# Tuning an antibody Fv against the toxin CcdB

Our target is the toxin CcdB from Escherichia coli: MQFKVYTYKRESRYRLFVDVQSDIIDTPGRRMVIPLASARLLSDKVSRELYPVVHIGDESWRMMTTDMASVPVSVIGEEVADLSHRENDIKNAINLMFWGI

We start from this Fv, with each chain numbered sequentially: VH: QVQLVESGGGVVQPGRSLRLSCAASGFTVSSADMHWVRQAPGKGLEWVAVISYNGLIKYSVDSVKGRFTISRDNSKNTLFLQMNSLRAEDTAVYYCAKAIGEFFNYLSMGVWGQGTTVTVSS VL: QSVLTQPPSVSAAPGQKVTISCSGSSSKVFSYGASWYQQLPGTAPKLLIYDTDERPSGIPDRFSGSKSGTSTTLGITGLQTGDEADYYCGTSDNIGPGLVFGGGTKLTVL

Every structure and every effect on binding here is a computed prediction, and none is measured.

## VH V29I/F104Y/Y106F with VL Y32S

These replacements leave the complex's predicted stability about unchanged. VH Y104 hydrogen-bonds to CcdB Y8 but gives up backbone bonds to S12 and R13. VL S32 likewise trades a backbone bond to CcdB E11 for a hydrogen bond to R15. VH F106 still rests against CcdB E11, and VH 29 stays outside the interface. Gains and losses may cancel, and the starting design remains the parent sequence.

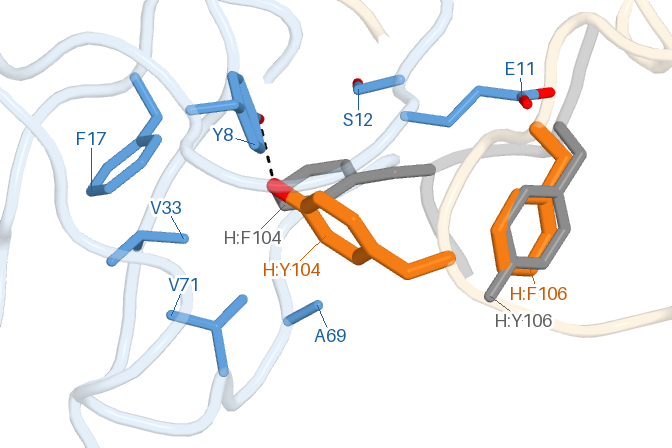
VH F104Y/Y106F, with old side chains gray, new ones orange, and CcdB residues including Y8, E11 and V71 blue. The close-ups each come from a single predicted structure, whose polar contacts are dashed; the description keeps to bonds found in a majority of the models.

## VH F104M

We would expect this mutant to bind about as tightly as the parent sequence, which we keep. Methionine preserves the backbone bond to CcdB S12 and contact with Y14, trading V71 and the R13 bond for contact with Y8. A flexible hydrophobe can apparently stand in for the ring.

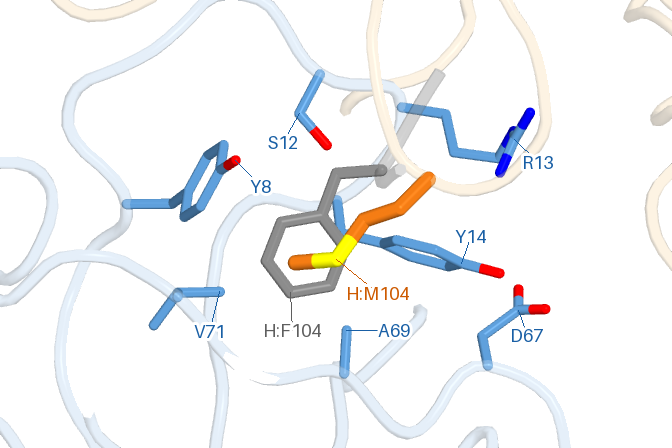
VH F104M beside CcdB Y8, S12, Y14 and V71.

## VL Y32I

Predicted affinity stays level, so the parent sequence stands. Like tyrosine, isoleucine lies against CcdB R15 and bonds backbone to backbone with E11. Neither interaction seems to need an aromatic ring.

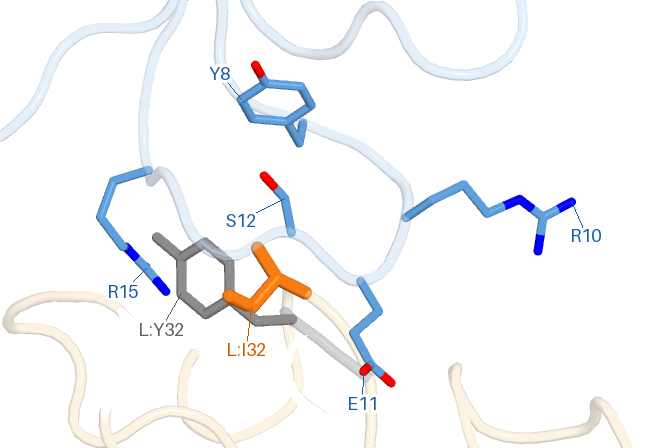
VL Y32I near CcdB E11 and R15.

## VH D33Y/L56V/K58Y with VL I95S

The computed verdict is strongly destabilizing, and we discard the set. In the parent sequence, VH D33 forms a salt bridge with CcdB R13, VH L56 covers CcdB V46, Y51 and M64, and VL I95 meets CcdB R40 and L41. VH K58 only grazes the target. Losing charge pairing and hydrophobic surface could explain the drop, but the mutant cannot be placed reliably, and no replacement can be singled out.

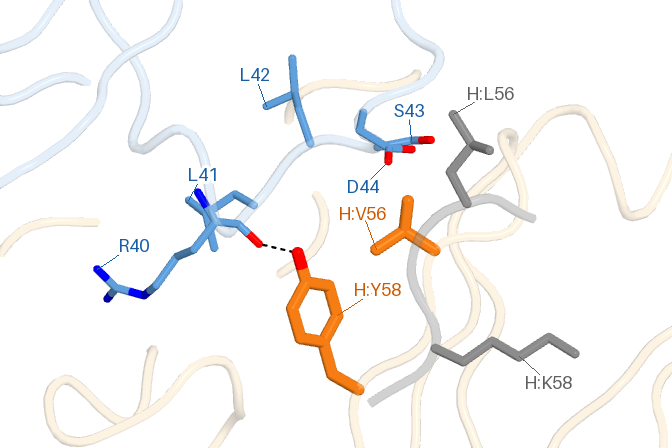
VH L56V/K58Y near CcdB R40, L41 and L42, with the old binder overlaid on the new pose.

## VH I100L/L107A with VL A34S/I95L

This combination destabilizes the modelled complex and is dropped. VH L107 lies along CcdB E11, S12 and R13, whereas alanine hardly reaches E11. VL L95 sits more loosely than isoleucine near CcdB R40 and loses L41. The other two positions make little or no contact either way. Thinner packing is a plausible cause, though we cannot apportion it.

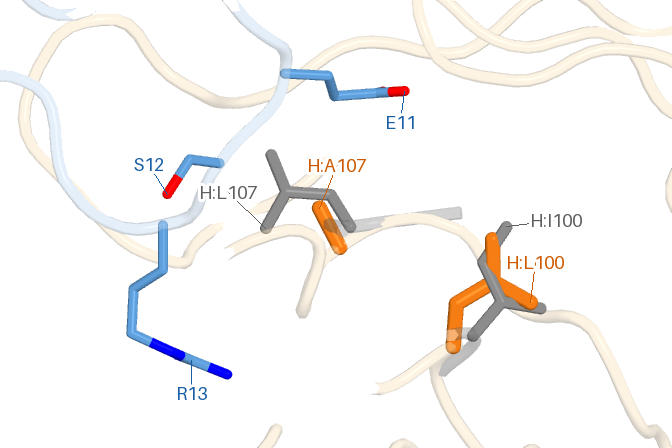
VH I100L/L107A with CcdB E11, S12 and R13.

## VL P97W

We would expect this mutant to bind more tightly, and it becomes the parent sequence. Proline in CDR-L3 touches only CcdB L41. Tryptophan keeps that contact, extends across R13 and Y14, and hydrogen-bonds to the R13 backbone. Its broad ring and NH donor appear to outweigh some packing lost by VH Y53 and L107.

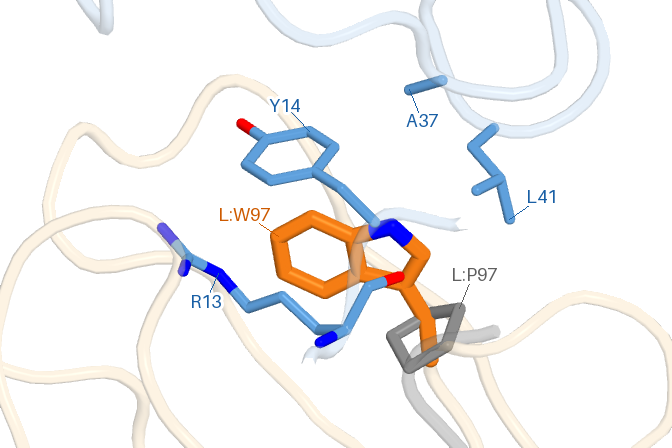
VL P97W among CcdB R13, Y14, A37 and L41.

## VH L56A

Predicted affinity sinks below that of the parent sequence, so leucine stays. From CDR-H2, it fits against the hydrophobic patch of CcdB V46, Y51 and M64, which alanine merely brushes. The shorter side chain presumably leaves that surface poorly covered.

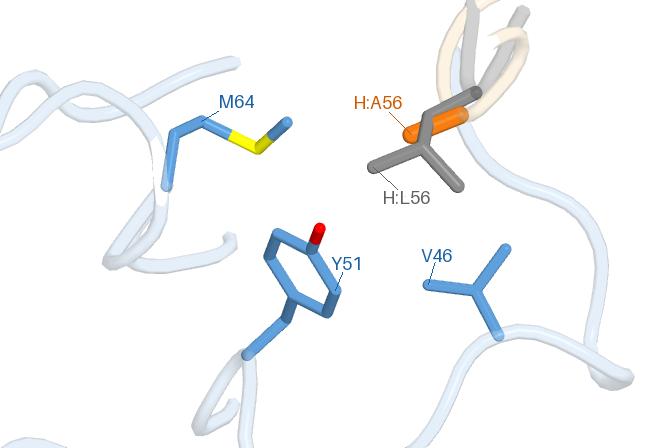
VH L56A facing CcdB V46, Y51 and M64.

## VH I57D

Here the predicted verdict is strongly destabilizing, and we keep isoleucine. It nestles against CcdB L41, L42 and M64, where aspartate would have to shed water without a compensating charge. That explanation is an inference, since the mutant yields no trustworthy binding geometry.

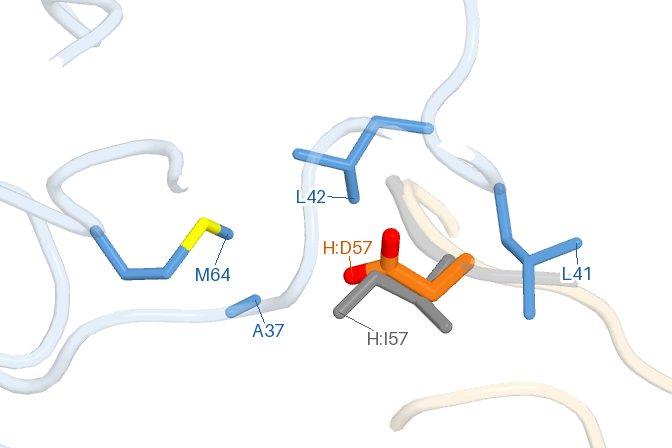
VH I57D with CcdB L41, L42 and M64.

## VH D33E

This replacement leaves the modelled complex about as stable and is not retained. Both acids lie against CcdB R13 and form a salt bridge with it, suggesting that this CDR-H1 site tolerates extra length when the charge is preserved.

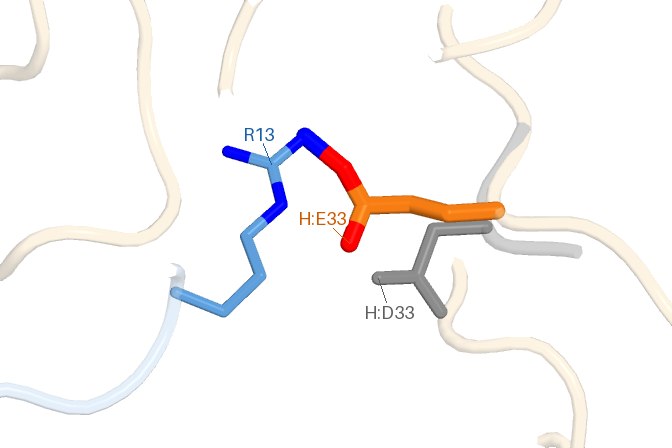
VH D33E beside CcdB R13.

## VH Y106F

We would expect binding just as tight as before, and the parent sequence stands. Either ring rests on CcdB E11, and the mutant adds a backbone bond to R13 while neighboring contacts rearrange. The hydroxyl seems dispensable in this background.

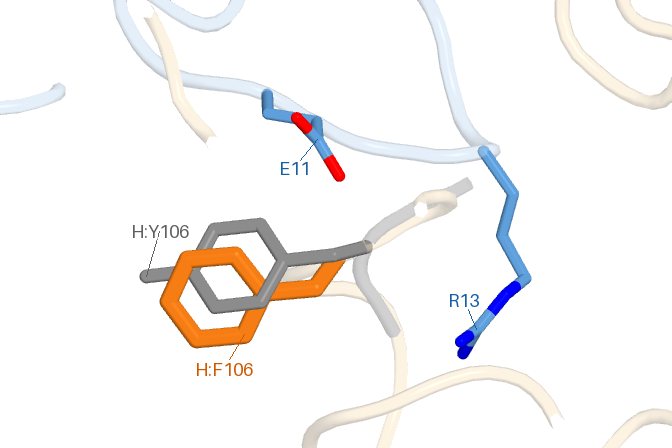
VH Y106F next to CcdB E11 and R13.

## VH E102D/F104W with VL N94S/I95L

Predicted affinity rises slightly, and all four replacements enter the parent sequence. In CDR-H3, VH W104 keeps CcdB Y8 and V71, exchanges Y14, V33 and P35 for R10, S12 and V75, and hydrogen-bonds to the E11 backbone. VL S94 gains a backbone bond to CcdB R15, while VL L95 holds CcdB L41 but releases R40. VH 102 has no lasting contact with either acid. Tryptophan makes the most visible change, but the gain belongs to the set.

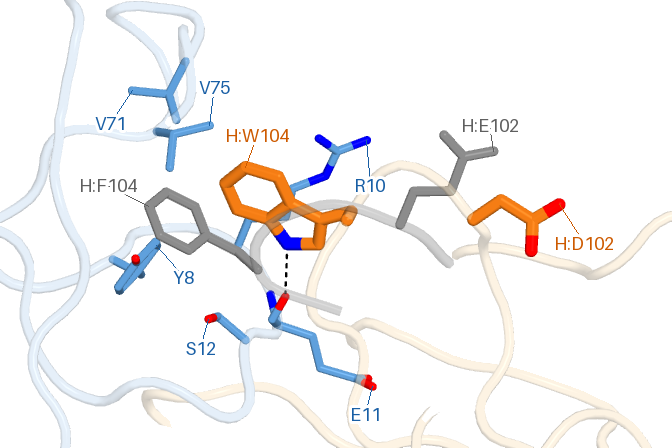
VH E102D/F104W near CcdB Y8, R10, V71 and V75, with the old binder overlaid on the new pose.

## VL S94E

The computed verdict is neutral, so serine stays. Both residues bond to CcdB R15 through their backbone. Glutamate forms no salt bridge with that arginine, which may be why the added charge buys nothing.

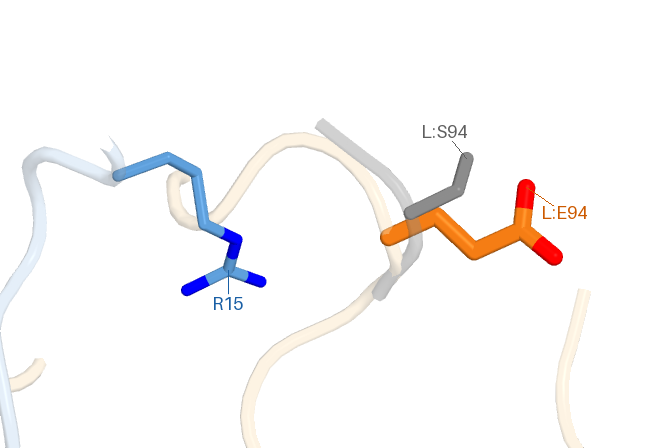
VL S94E beside CcdB R15.

## VL Y32S

This replacement slightly stabilizes the predicted complex, and we carry it forward. In CDR-L1, tyrosine leans on CcdB R15, whereas serine hydrogen-bonds to it. A small polar group seems to suit this arginine, given that isoleucine brings no gain earlier. Notice that serine also appears in our first, neutral mutant, where its companions or the different background may mask the benefit.

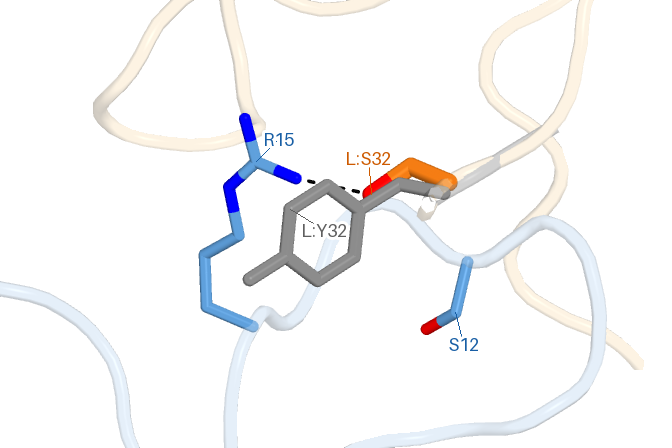
VL Y32S near CcdB S12 and R15.

## VL Y50R

Predicted affinity stays level, and we keep the parent sequence. This framework tyrosine scarcely reaches CcdB E11, while arginine lies against it and forms a salt bridge. Meanwhile, VH H35 and N105 lose bonds to CcdB R13, perhaps offsetting the new charge pair.

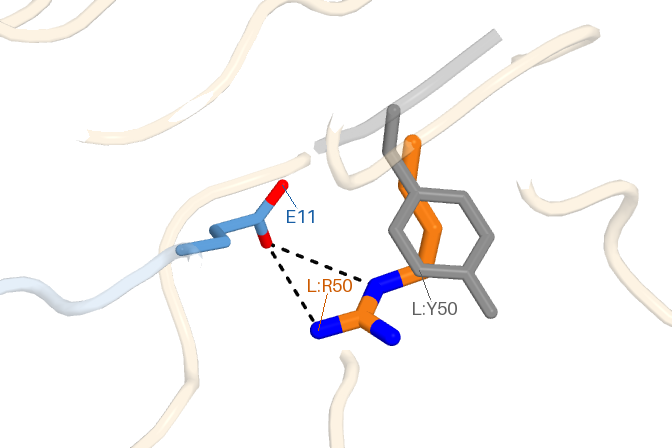
VL Y50R beside CcdB E11.

## VH W104F/N105S/L107A with VL S32Y

This mutant's computed affinity falls, so we set it aside. VH F104 gains CcdB P72 but loses R10 and V75. VH S105 and A107 retain some backbone bonding but give up packing against CcdB Y14, E11 and R13. VL Y32 forfeits the hydrogen bond to CcdB R15. Both mutants containing VH L107A fare worse, which is suggestive, though neither isolates it.

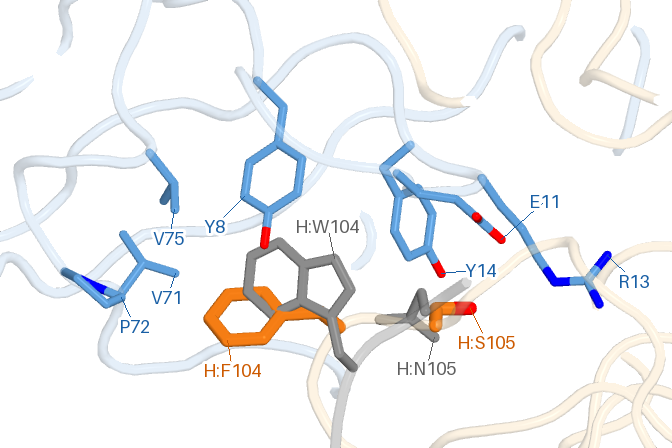
VH W104F/N105S among CcdB Y8, R13, Y14, V71 and V75.

## VH N105K

The predicted verdict is probably destabilizing, and asparagine stays. It pairs backbones with CcdB R13 and touches Y14, whereas lysine pairs with S12 instead, leaving VH W104 to take up those contacts. This shift, or a positive charge beside an arginine-rich loop, may be unfavorable.

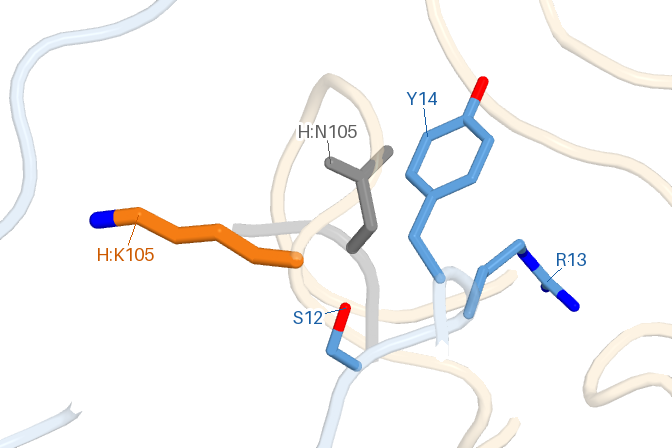
VH N105K along CcdB S12, R13 and Y14.

## VH L56W

This replacement greatly destabilizes the modelled complex and is dropped. Despite its size, tryptophan touches only CcdB V46, losing Y51 and M64. Since alanine also does worse, this patch appears to select for shape as well as hydrophobicity.

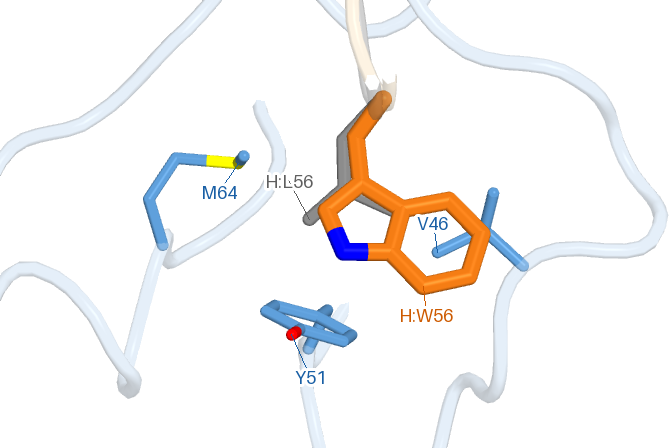
VH L56W facing CcdB V46, Y51 and M64.

## VH Y59I/L107Q/S108N with VL L95K

We would expect this mutant to bind far more weakly than the parent sequence, which we retain. VH Q107 still touches CcdB R13, but it and VH N108 lose the hydrogen bonds to CcdB E11. VH I59 and VL K95 only skim CcdB L41, and the binder shifts position. Polar and hydrophobic contacts give way together, so we cannot separate their costs.

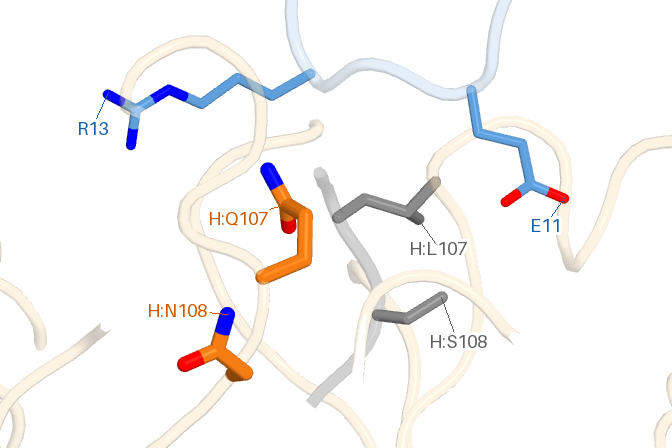
VH L107Q/S108N with CcdB E11 and R13.

## VH E102D/F104W with VL Y32S/N94S/I95L/P97W

Together, the retained replacements give our best design, predicted to bind far better than the start: VH: QVQLVESGGGVVQPGRSLRLSCAASGFTVSSADMHWVRQAPGKGLEWVAVISYNGLIKYSVDSVKGRFTISRDNSKNTLFLQMNSLRAEDTAVYYCAKAIGDFWNYLSMGVWGQGTTVTVSS VL: QSVLTQPPSVSAAPGQKVTISCSGSSSKVFSSGASWYQQLPGTAPKLLIYDTDERPSGIPDRFSGSKSGTSTTLGITGLQTGDEADYYCGTSDSLGWGLVFGGGTKLTVL

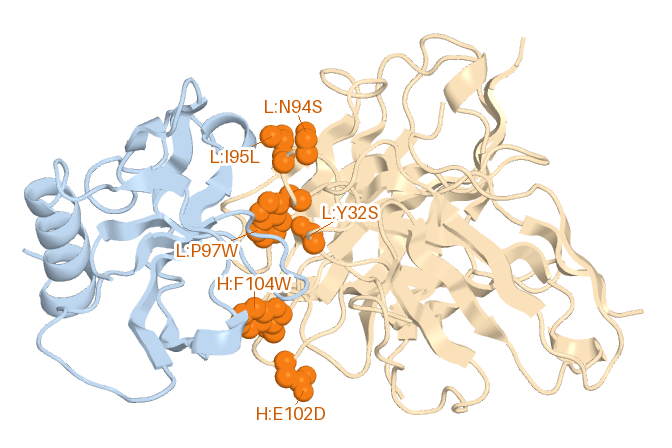
The whole final complex, with CcdB pale blue, the binder pale orange, and side chains that differ from the start as orange spheres.

So what does CcdB want from a binder? Along its loop from R10 to R15, the predictions favor hydrogen bonds backed by broad side chains. Tryptophan at VL 97 is the clearest single gain. VH 104 accommodates several large residues, with tryptophan in the best design, while VH N105, Y106, L107 and S108 follow the loop, largely through backbone bonds. An acid at VH 33 pairs with CcdB R13, and a small polar serine at VL 32 suits CcdB R15.

On the hydrophobic surface formed by CcdB L41, L42, V46, Y51 and M64, the predictions favor a close nonpolar fit: leucine at VH 56 and isoleucine at VH 57, supported by VH Y59 and an aliphatic residue at VL 95. They argue against a much smaller or larger residue at VH 56, an acid at VH 57 and, less certainly, lysine at VH 105 or a trimmed VH 107. Adding complementary charges at VL 50 or 94 brings no predicted gain.